Biochemist: The target is bacterial small ribosomal subunit protein uS8: MAVHDTIGDFLTIIRNASAARKEKTVTQHSKMRLALLAILKDEGYIADYAEGQNDKGFKTLEITFKYVGSTPAITGIERHSTPGRRLYYGVREIPRVLGGLGVAILTTSKGVMRAREARENGIGGELVCKVW

The starting binder is this nanobody, numbered sequentially: DVQLVESGGGLVQAGGSLRLSCAASGFTLSKYIMYWGRQAPGKGREWVSGIGGVITRTAYASSVKGRFTISRDNAKNTLYLQMNNLKPEDTALYYCARVEVLSGGDYYLYWGQGTQVTVSS

Folding the sequences together gives this model.
């Protein structure tokens, strides 16, 4: 269905579920979505994620959201690069999010990674999203 | 009313220490990203340090890393900056700020009035 920007759809699902204070949500599986969730968990933005399967046999991802009190760990999450407007950054052009308090996530020739990792490897990439 | 009141500045000799305080009122400090900034005479305002709201992560400008420590006391609704091994270059008016994050990671800062730190040789 969302053939044009499936990562944008994914991030919207996360943003809306977190803002609504849901404990969990389930999305369709993809390698890109799995890679993003691994980073979000490792950076402390979500509590957990799990792979699963729906009643039609399609693979799914269950996301367990993280809150401190009533406040979501995710303040914001946004996609900047879209299928119609790709945003590539050279290594010296990679943006910092809130002085380093947030995280930018890129796709690179070496895979999906944090901006910090891309800089350490001396490579640029396409900006997938920013989270904070 | 949102208020940020900095204190703890003063005159100190090079190599000395100071602890700045930023008392917050009108909001819960631990829910917001908070910054310390400084402005030396004739210079623009420089970011010094930040602390995350819900996710307690800290960040520092390279010029102060290893010497300054940002922290907060949620019970007192107060932000701190412990400044050690002070240098004359650290002389500035120090401000705390509440970060208002907008879409795309853009932000506005709500600044306090500042506290003066003067480091003598």
């Amino acid at each position: 269905m969302a053939v044009h920007d499936t990562i944008g759809d994914f991030l919207t699902i996360i943003r809306n579920a977190s803002a609504a204070r849901k404990e969990k949500t389930v999305t369709q599986h993809s390698k890109m979505r799995l890679a993003l969730l691994a980073i979000l968990k490792d950076e402390g933005y979500i509590a957990d994620y799990a792979e699963g399967q729906n009643d039609k046999g399609f693979k799914t991802l269950e996301i367990t959201f993280k809150y401190v009190g009533s406040t979501p760990a995710i303040t914001g999450i946004e996609r900047h690069s879209t299928p119609g407007r790709r945003l590539y950054y050279g290594v010296r052009e990679i943006p910092r999010v809130l002085g380093g308090l947030g995280v930018a996530i890129l796709t690179t020739s070496k895979g999906v990674m944090r901006a910090r990792e891309a800089r350490e490897n001396g490579i640029g990439g396409e900006l997938v999203c920013k989270v904070w | 009313d949102v208020q940020l009141v900095e204190s703890g500045g003063g005159l100190v000799q090079a190599g000395g220490s100071l602890r700045l305080s930023c008392a917050a009122s009108g909001f819960t400090l631990s829910k917001y990203i908070m910054y310390w900034g400084r402005q030396a005479p004739g210079k623009g305002r420089e970011w010094v340090s930040g602390i995350g709201g819900v996710i307690t992560r800290t960040a520092y400008a390279s010029s102060v890393k290893g010497r300054f420590t940002i922290s907060r006391d949620n019970a007192k609704n107060t932000l701190y900056l412990q400044m050690n091994n002070l240098k004359p270059e650290d002389t500035a008016l120090y401000y705390c700020a509440r970060v208002e994050v907008l879409s795309g990671g853009d932000y506005y800062l709500y600044w306090g009035q500042g506290t003066q730190v003067t480091v003598s040789s």

Structural biologist: Every structure and binding outcome here is computed, and none is measured.

Biochemist: The first trial is I55L. Is this variant predicted to be the better binder?

Structural biologist: Yes, predicted better, and it becomes the template for further edits. In the binder's CDR2, Ile55 rests against target Tyr45 and Ala73; leucine keeps both and also reaches Gly44. Branching farther from the backbone may suit this patch. Binder Ile33, Trp47 and Ala59 also gain contacts along the target's Gly99 to Leu101 loop.

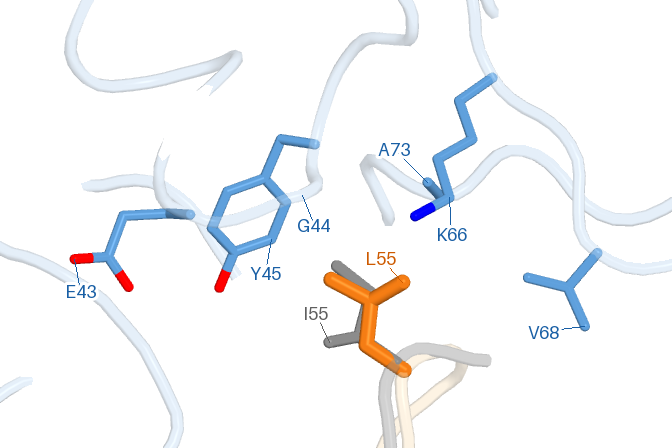
I55L beside target Gly44, Tyr45 and Ala73, with the old side chain gray, the new one orange and target residues blue. Dashes in these pictures mark polar contacts in a single prediction; some don't hold up in repeat predictions, and the text doesn't count them.

Biochemist: Is binding worse or better with T58W and A59L?

Structural biologist: Worse, by prediction, so the template stays. In CDR2, position 58 only grazes target Leu101 as either residue, and Leu59 meets target Gly100 and Leu101 just as alanine does. The added bulk finds no new partner, while binder Trp47 loses target Gly99. Either edit could be responsible.

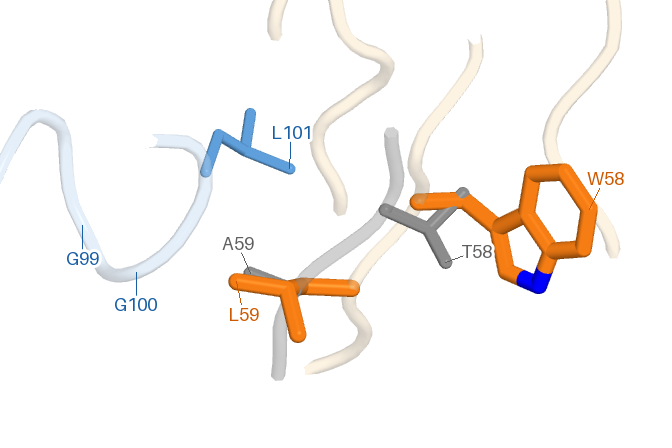
T58W and A59L with target Gly99, Gly100 and Leu101.

Biochemist: How would you describe the impact of T56G with V101R?

Structural biologist: Strongly negative in the prediction, and neither is kept. Binder Thr56 has no lasting target contact, but Val101 in CDR3 lies against target Leu98. The variant cannot be placed reliably on the target. A long, charged arginine may suit that nonpolar spot poorly, or glycine may loosen CDR2.

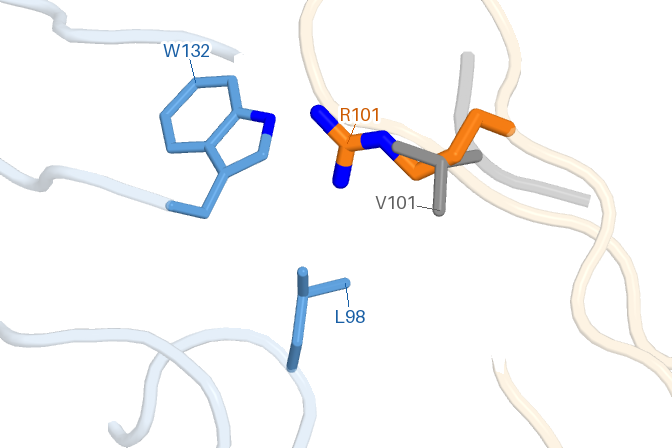
V101R, laid onto the template's pose, with target Leu98 and Trp132.

Biochemist: Is binding lower or higher after R57H and T58M?

Structural biologist: Predicted lower, so both are dropped. Binder Arg57 forms a salt bridge with target Glu43, hydrogen bonds to the backbones of Glu43 and Leu101, and leans on Leu101. Histidine, shorter and mostly neutral, keeps only the bond to the Glu43 backbone. Position 58 stays peripheral, so I suspect the lost arginine, though the edits come together.

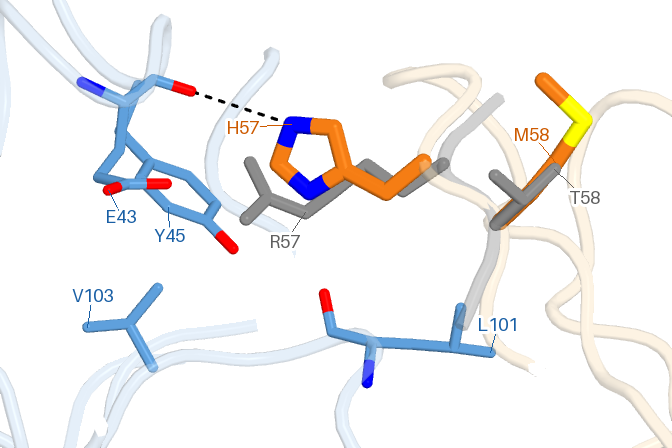
R57H and T58M with target Glu43, Tyr45 and Leu101.

Biochemist: Is the K31R variant predicted to bind better?

Structural biologist: No, predicted comparable, and the template keeps lysine. Neither side chain holds a steady target contact from this CDR1 position, and the positive charge is conserved.

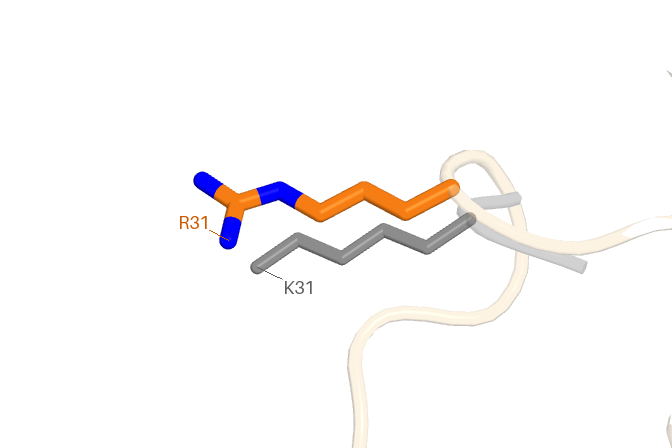
K31R, with no target residue near enough to draw.

Biochemist: Do L55F and G104K make binding worse or better?

Structural biologist: Far worse, as modelled, so the template stands. Phe55 retains target Ala73 but trades Gly44 and Tyr45 for Lys66, and binder Arg57 loses its bond to the target's Leu101 backbone. In CDR3, Lys104 preserves glycine's backbone hydrogen bond to target Glu78 and also lies against that residue. A poorly fitting ring is plausible, but the lysine cannot be cleared.

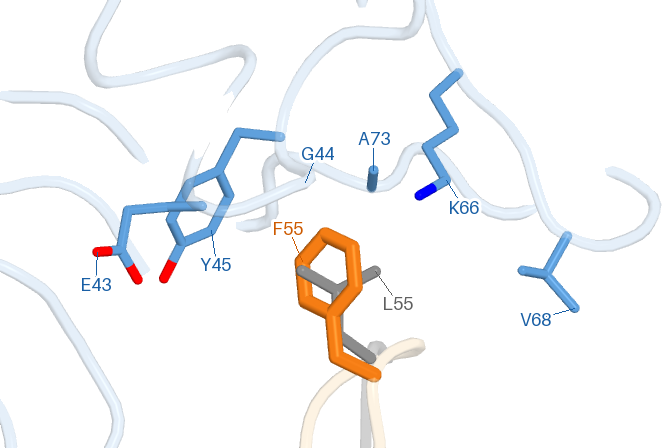
L55F with target Gly44, Tyr45, Lys66 and Ala73.

Biochemist: What is the impact of R57F alone?

Structural biologist: Strongly negative, the prediction says, and arginine stays. No dependable bound arrangement emerges, so there are no new contacts to read. A phenyl ring can supply neither the salt bridge to target Glu43 nor arginine's hydrogen bonds. With the histidine trial, this suggests the position needs reach and positive charge.

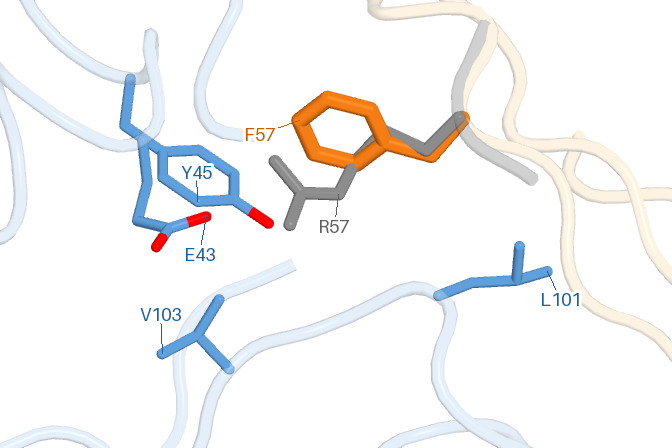
R57F with target Glu43, Tyr45, Leu101 and Val103.

Biochemist: Is binding lower or higher with G50R and T58I?

Structural biologist: Computed to be much lower, and both are discarded. The original CDR2 residues only brush target Leu101, and the variant's placement is too uncertain to interpret. There may be no room for arginine where glycine sits, but every trial that changes Thr58 also fares badly, always alongside another edit.

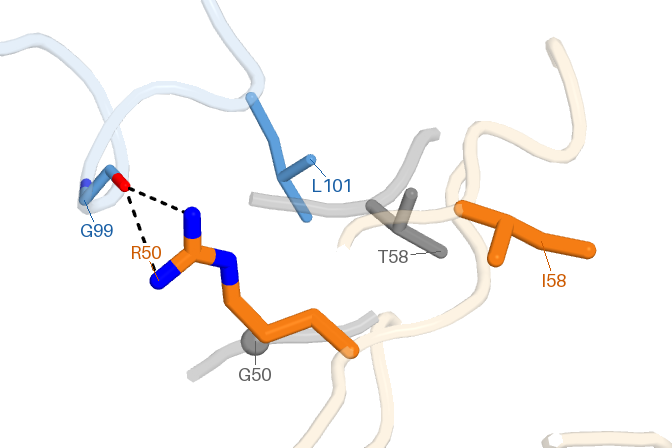
G50R and T58I with target Gly99 and Leu101.

Biochemist: Is the variant with L29S and G52H expected to be the better binder?

Structural biologist: Yes, predicted better, and it is the new template. Position 29 in CDR1 has no stable target contact before or after. In CDR2, Gly52 hardly reaches target Leu101, whereas His52 sits against target Trp132, which binder Ile33 now meets too. Binder Arg57 gains a hydrogen bond to target Tyr45, although Tyr35 loses its bond to the target's Leu98 backbone and Ala59 leaves target Gly100. Covering the tryptophan with a ring probably helps, though this trial cannot separate the edits.

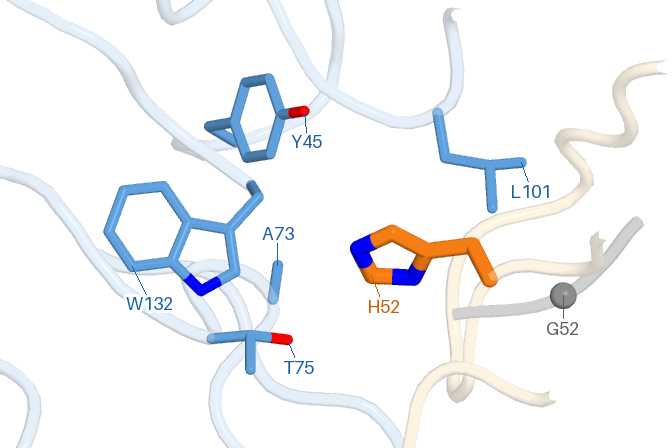
G52H with target Thr75, Leu101 and Trp132.

Biochemist: Is binding worse or better with H52L and L55Q?

Structural biologist: Predicted far worse, so neither carries forward. Leu52 still contacts target Trp132, but binder Ile33 no longer does. Gln55 exchanges leucine's contact with target Tyr45 for a hydrogen bond to the Ala73 backbone. That bond may be poor compensation for lost nonpolar contact, although either edit could carry the cost.

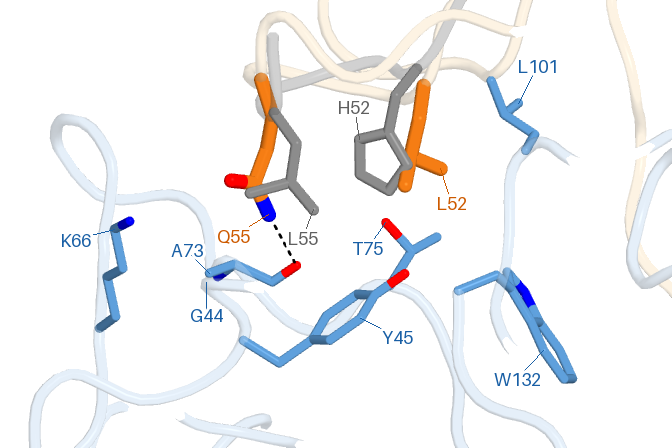
H52L and L55Q with target Tyr45, Ala73 and Trp132.

Biochemist: How would you describe the effect of K31R together with G105P?

Structural biologist: Positive, by prediction, and both join the template. Arg31 skims target Ser70, Thr71 and Thr75, where lysine skims only Thr71. In CDR3, position 105 shifts its faint contacts from target Glu78 and His80 to His80 and Lys130. The clearer gains lie elsewhere: binder His52 hydrogen bonds to target Thr75, and Leu55 regains target Ala73. Proline may steady the loop, since K31R alone is neutral, but that comparison uses an earlier template.

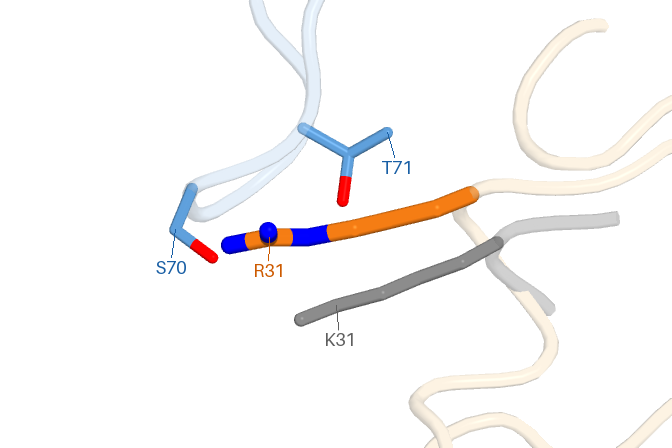
K31R with target Ser70 and Thr71.

Biochemist: Is binding lower or higher after V99L?

Structural biologist: Lower, as computed, so valine remains. This CDR3 position is only just in reach of target Leu98 either way. Yet binder Val101 loses target Leu98 and Trp132, and binder Ile33 loses target Leu101. The larger side chain seems to push its neighbors off the hydrophobic patch.

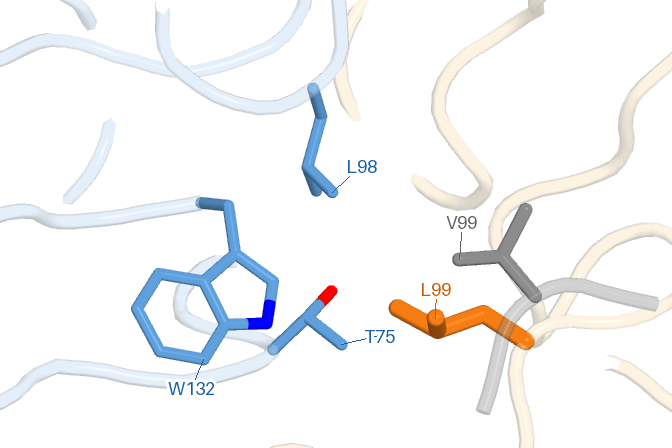
V99L with target Thr75, Leu98 and Trp132.

Biochemist: Are S30Q and R31S predicted to give a better binder?

Structural biologist: No, predicted about the same, and the template is unchanged. Gln30 settles against target Thr71, which serine only grazes, while position 31 stays marginal. Target Ala73 gains binder Val54 and loses Leu55. This edge of CDR1 appears tolerant, unless the edits offset each other.

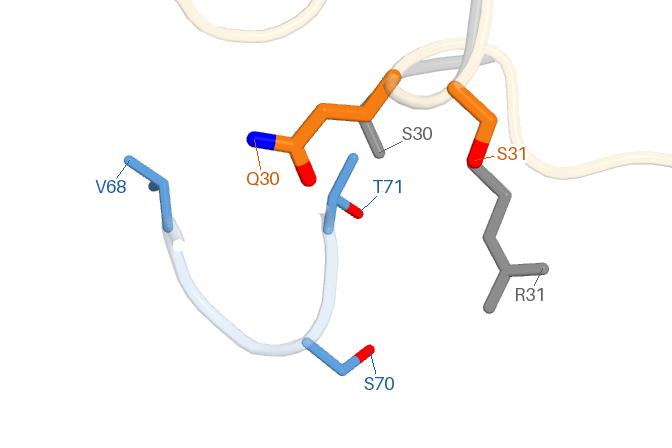
S30Q and R31S with target Val68, Ser70 and Thr71.

Biochemist: Does binding get worse or better with R31E and V101L?

Structural biologist: Worse in the prediction, and neither is retained. Glu31 keeps only a light touch on target Thr71. Binder Val101 fits against target Leu98 and Trp132, but leucine, despite its size, merely brushes them. Binder Ile33 loses target Leu101 and Trp132, and His52 loses its bond to target Thr75, although some contacts form elsewhere. Valine's compact shape may fit better, and the charge reversal could also contribute.

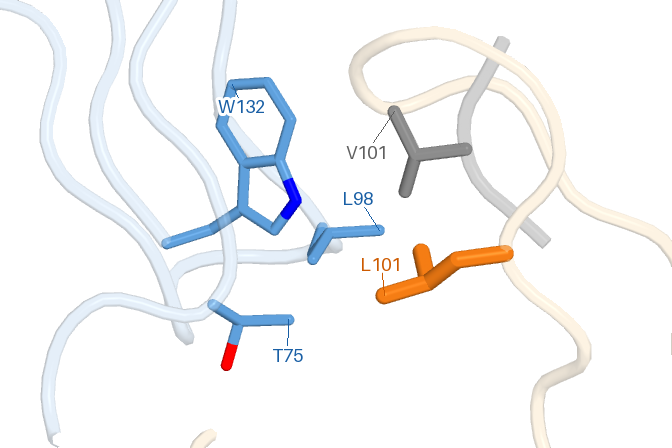
V101L with target Thr75, Leu98 and Trp132.

Biochemist: What impact do L55I and P105A have?

Structural biologist: Negative, as modelled, so the template holds. Ile55 keeps target Tyr45 and Ala73 but gives up Gly44, mirroring the first trial. Ala105 reaches target Trp132, unlike proline, yet binder Ile33 loses target Trp132 and Leu101, and His52 loses its bond to target Thr75. This fits a preference for leucine at 55 and perhaps a shaping role for proline.

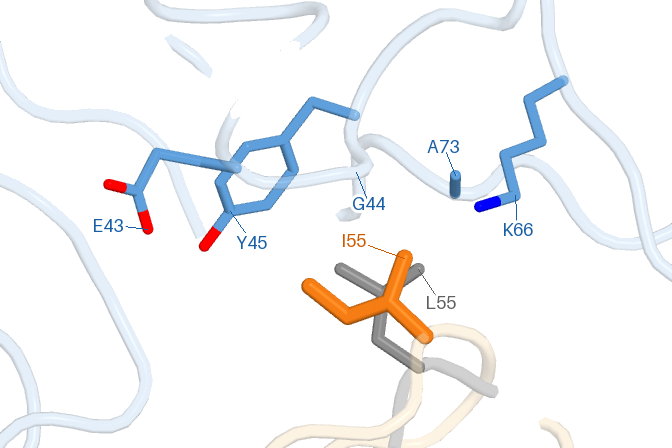
L55I with target Gly44, Tyr45 and Ala73.

Biochemist: Is binding lower or higher after H52G?

Structural biologist: Predicted much lower, so histidine stays. Glycine loses both the hydrogen bond to target Thr75 and the contact with Trp132, leaving a glancing touch on target Leu101. This edit isolates His52, whose value probably comes from a ring that can both pack and hydrogen bond.

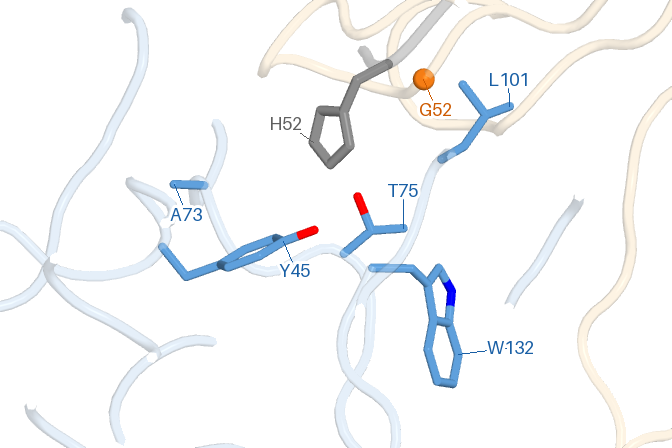
H52G with target Thr75, Leu101 and Trp132.

Biochemist: Which design comes out best overall?

Structural biologist: The template carrying L29S, K31R, G52H, I55L and G105P. It is predicted to bind far better than the start, with moderate confidence in its interface: DVQLVESGGGLVQAGGSLRLSCAASGFTSSRYIMYWGRQAPGKGREWVSGIHGVLTRTAYASSVKGRFTISRDNAKNTLYLQMNNLKPEDTALYYCARVEVLSGPDYYLYWGQGTQVTVSS

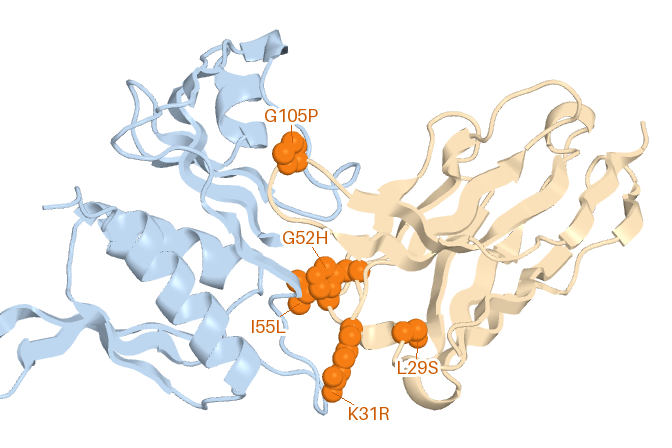
The final complex, with the target pale blue, the binder pale orange and side chains that differ from the start as orange spheres.

Biochemist: What does this target want from a binder?

Structural biologist: The predictions favor three CDR2 anchors: histidine at 52 for target Thr75 and Trp132, leucine at 55 for target Gly44, Tyr45 and Ala73, and arginine at 57 for the charge and backbone of target Glu43. They also favor nonpolar cover over target Leu98, Leu101 and Trp132, supplied by binder Ile33, Tyr35, Ala59, Val101 and Tyr107. Binder Val54 meets target Val68 and Thr71, and the Gly104 backbone bonds to target Glu78, with proline at 105 possibly steadying CDR3.

They argue against removing the binder's His52 or Arg57, or enlarging Val99. Less certainly, because those edits come in pairs, they disfavor aromatic or polar residues at binder position 55 and extra bulk at 50, 58, 59 and 101.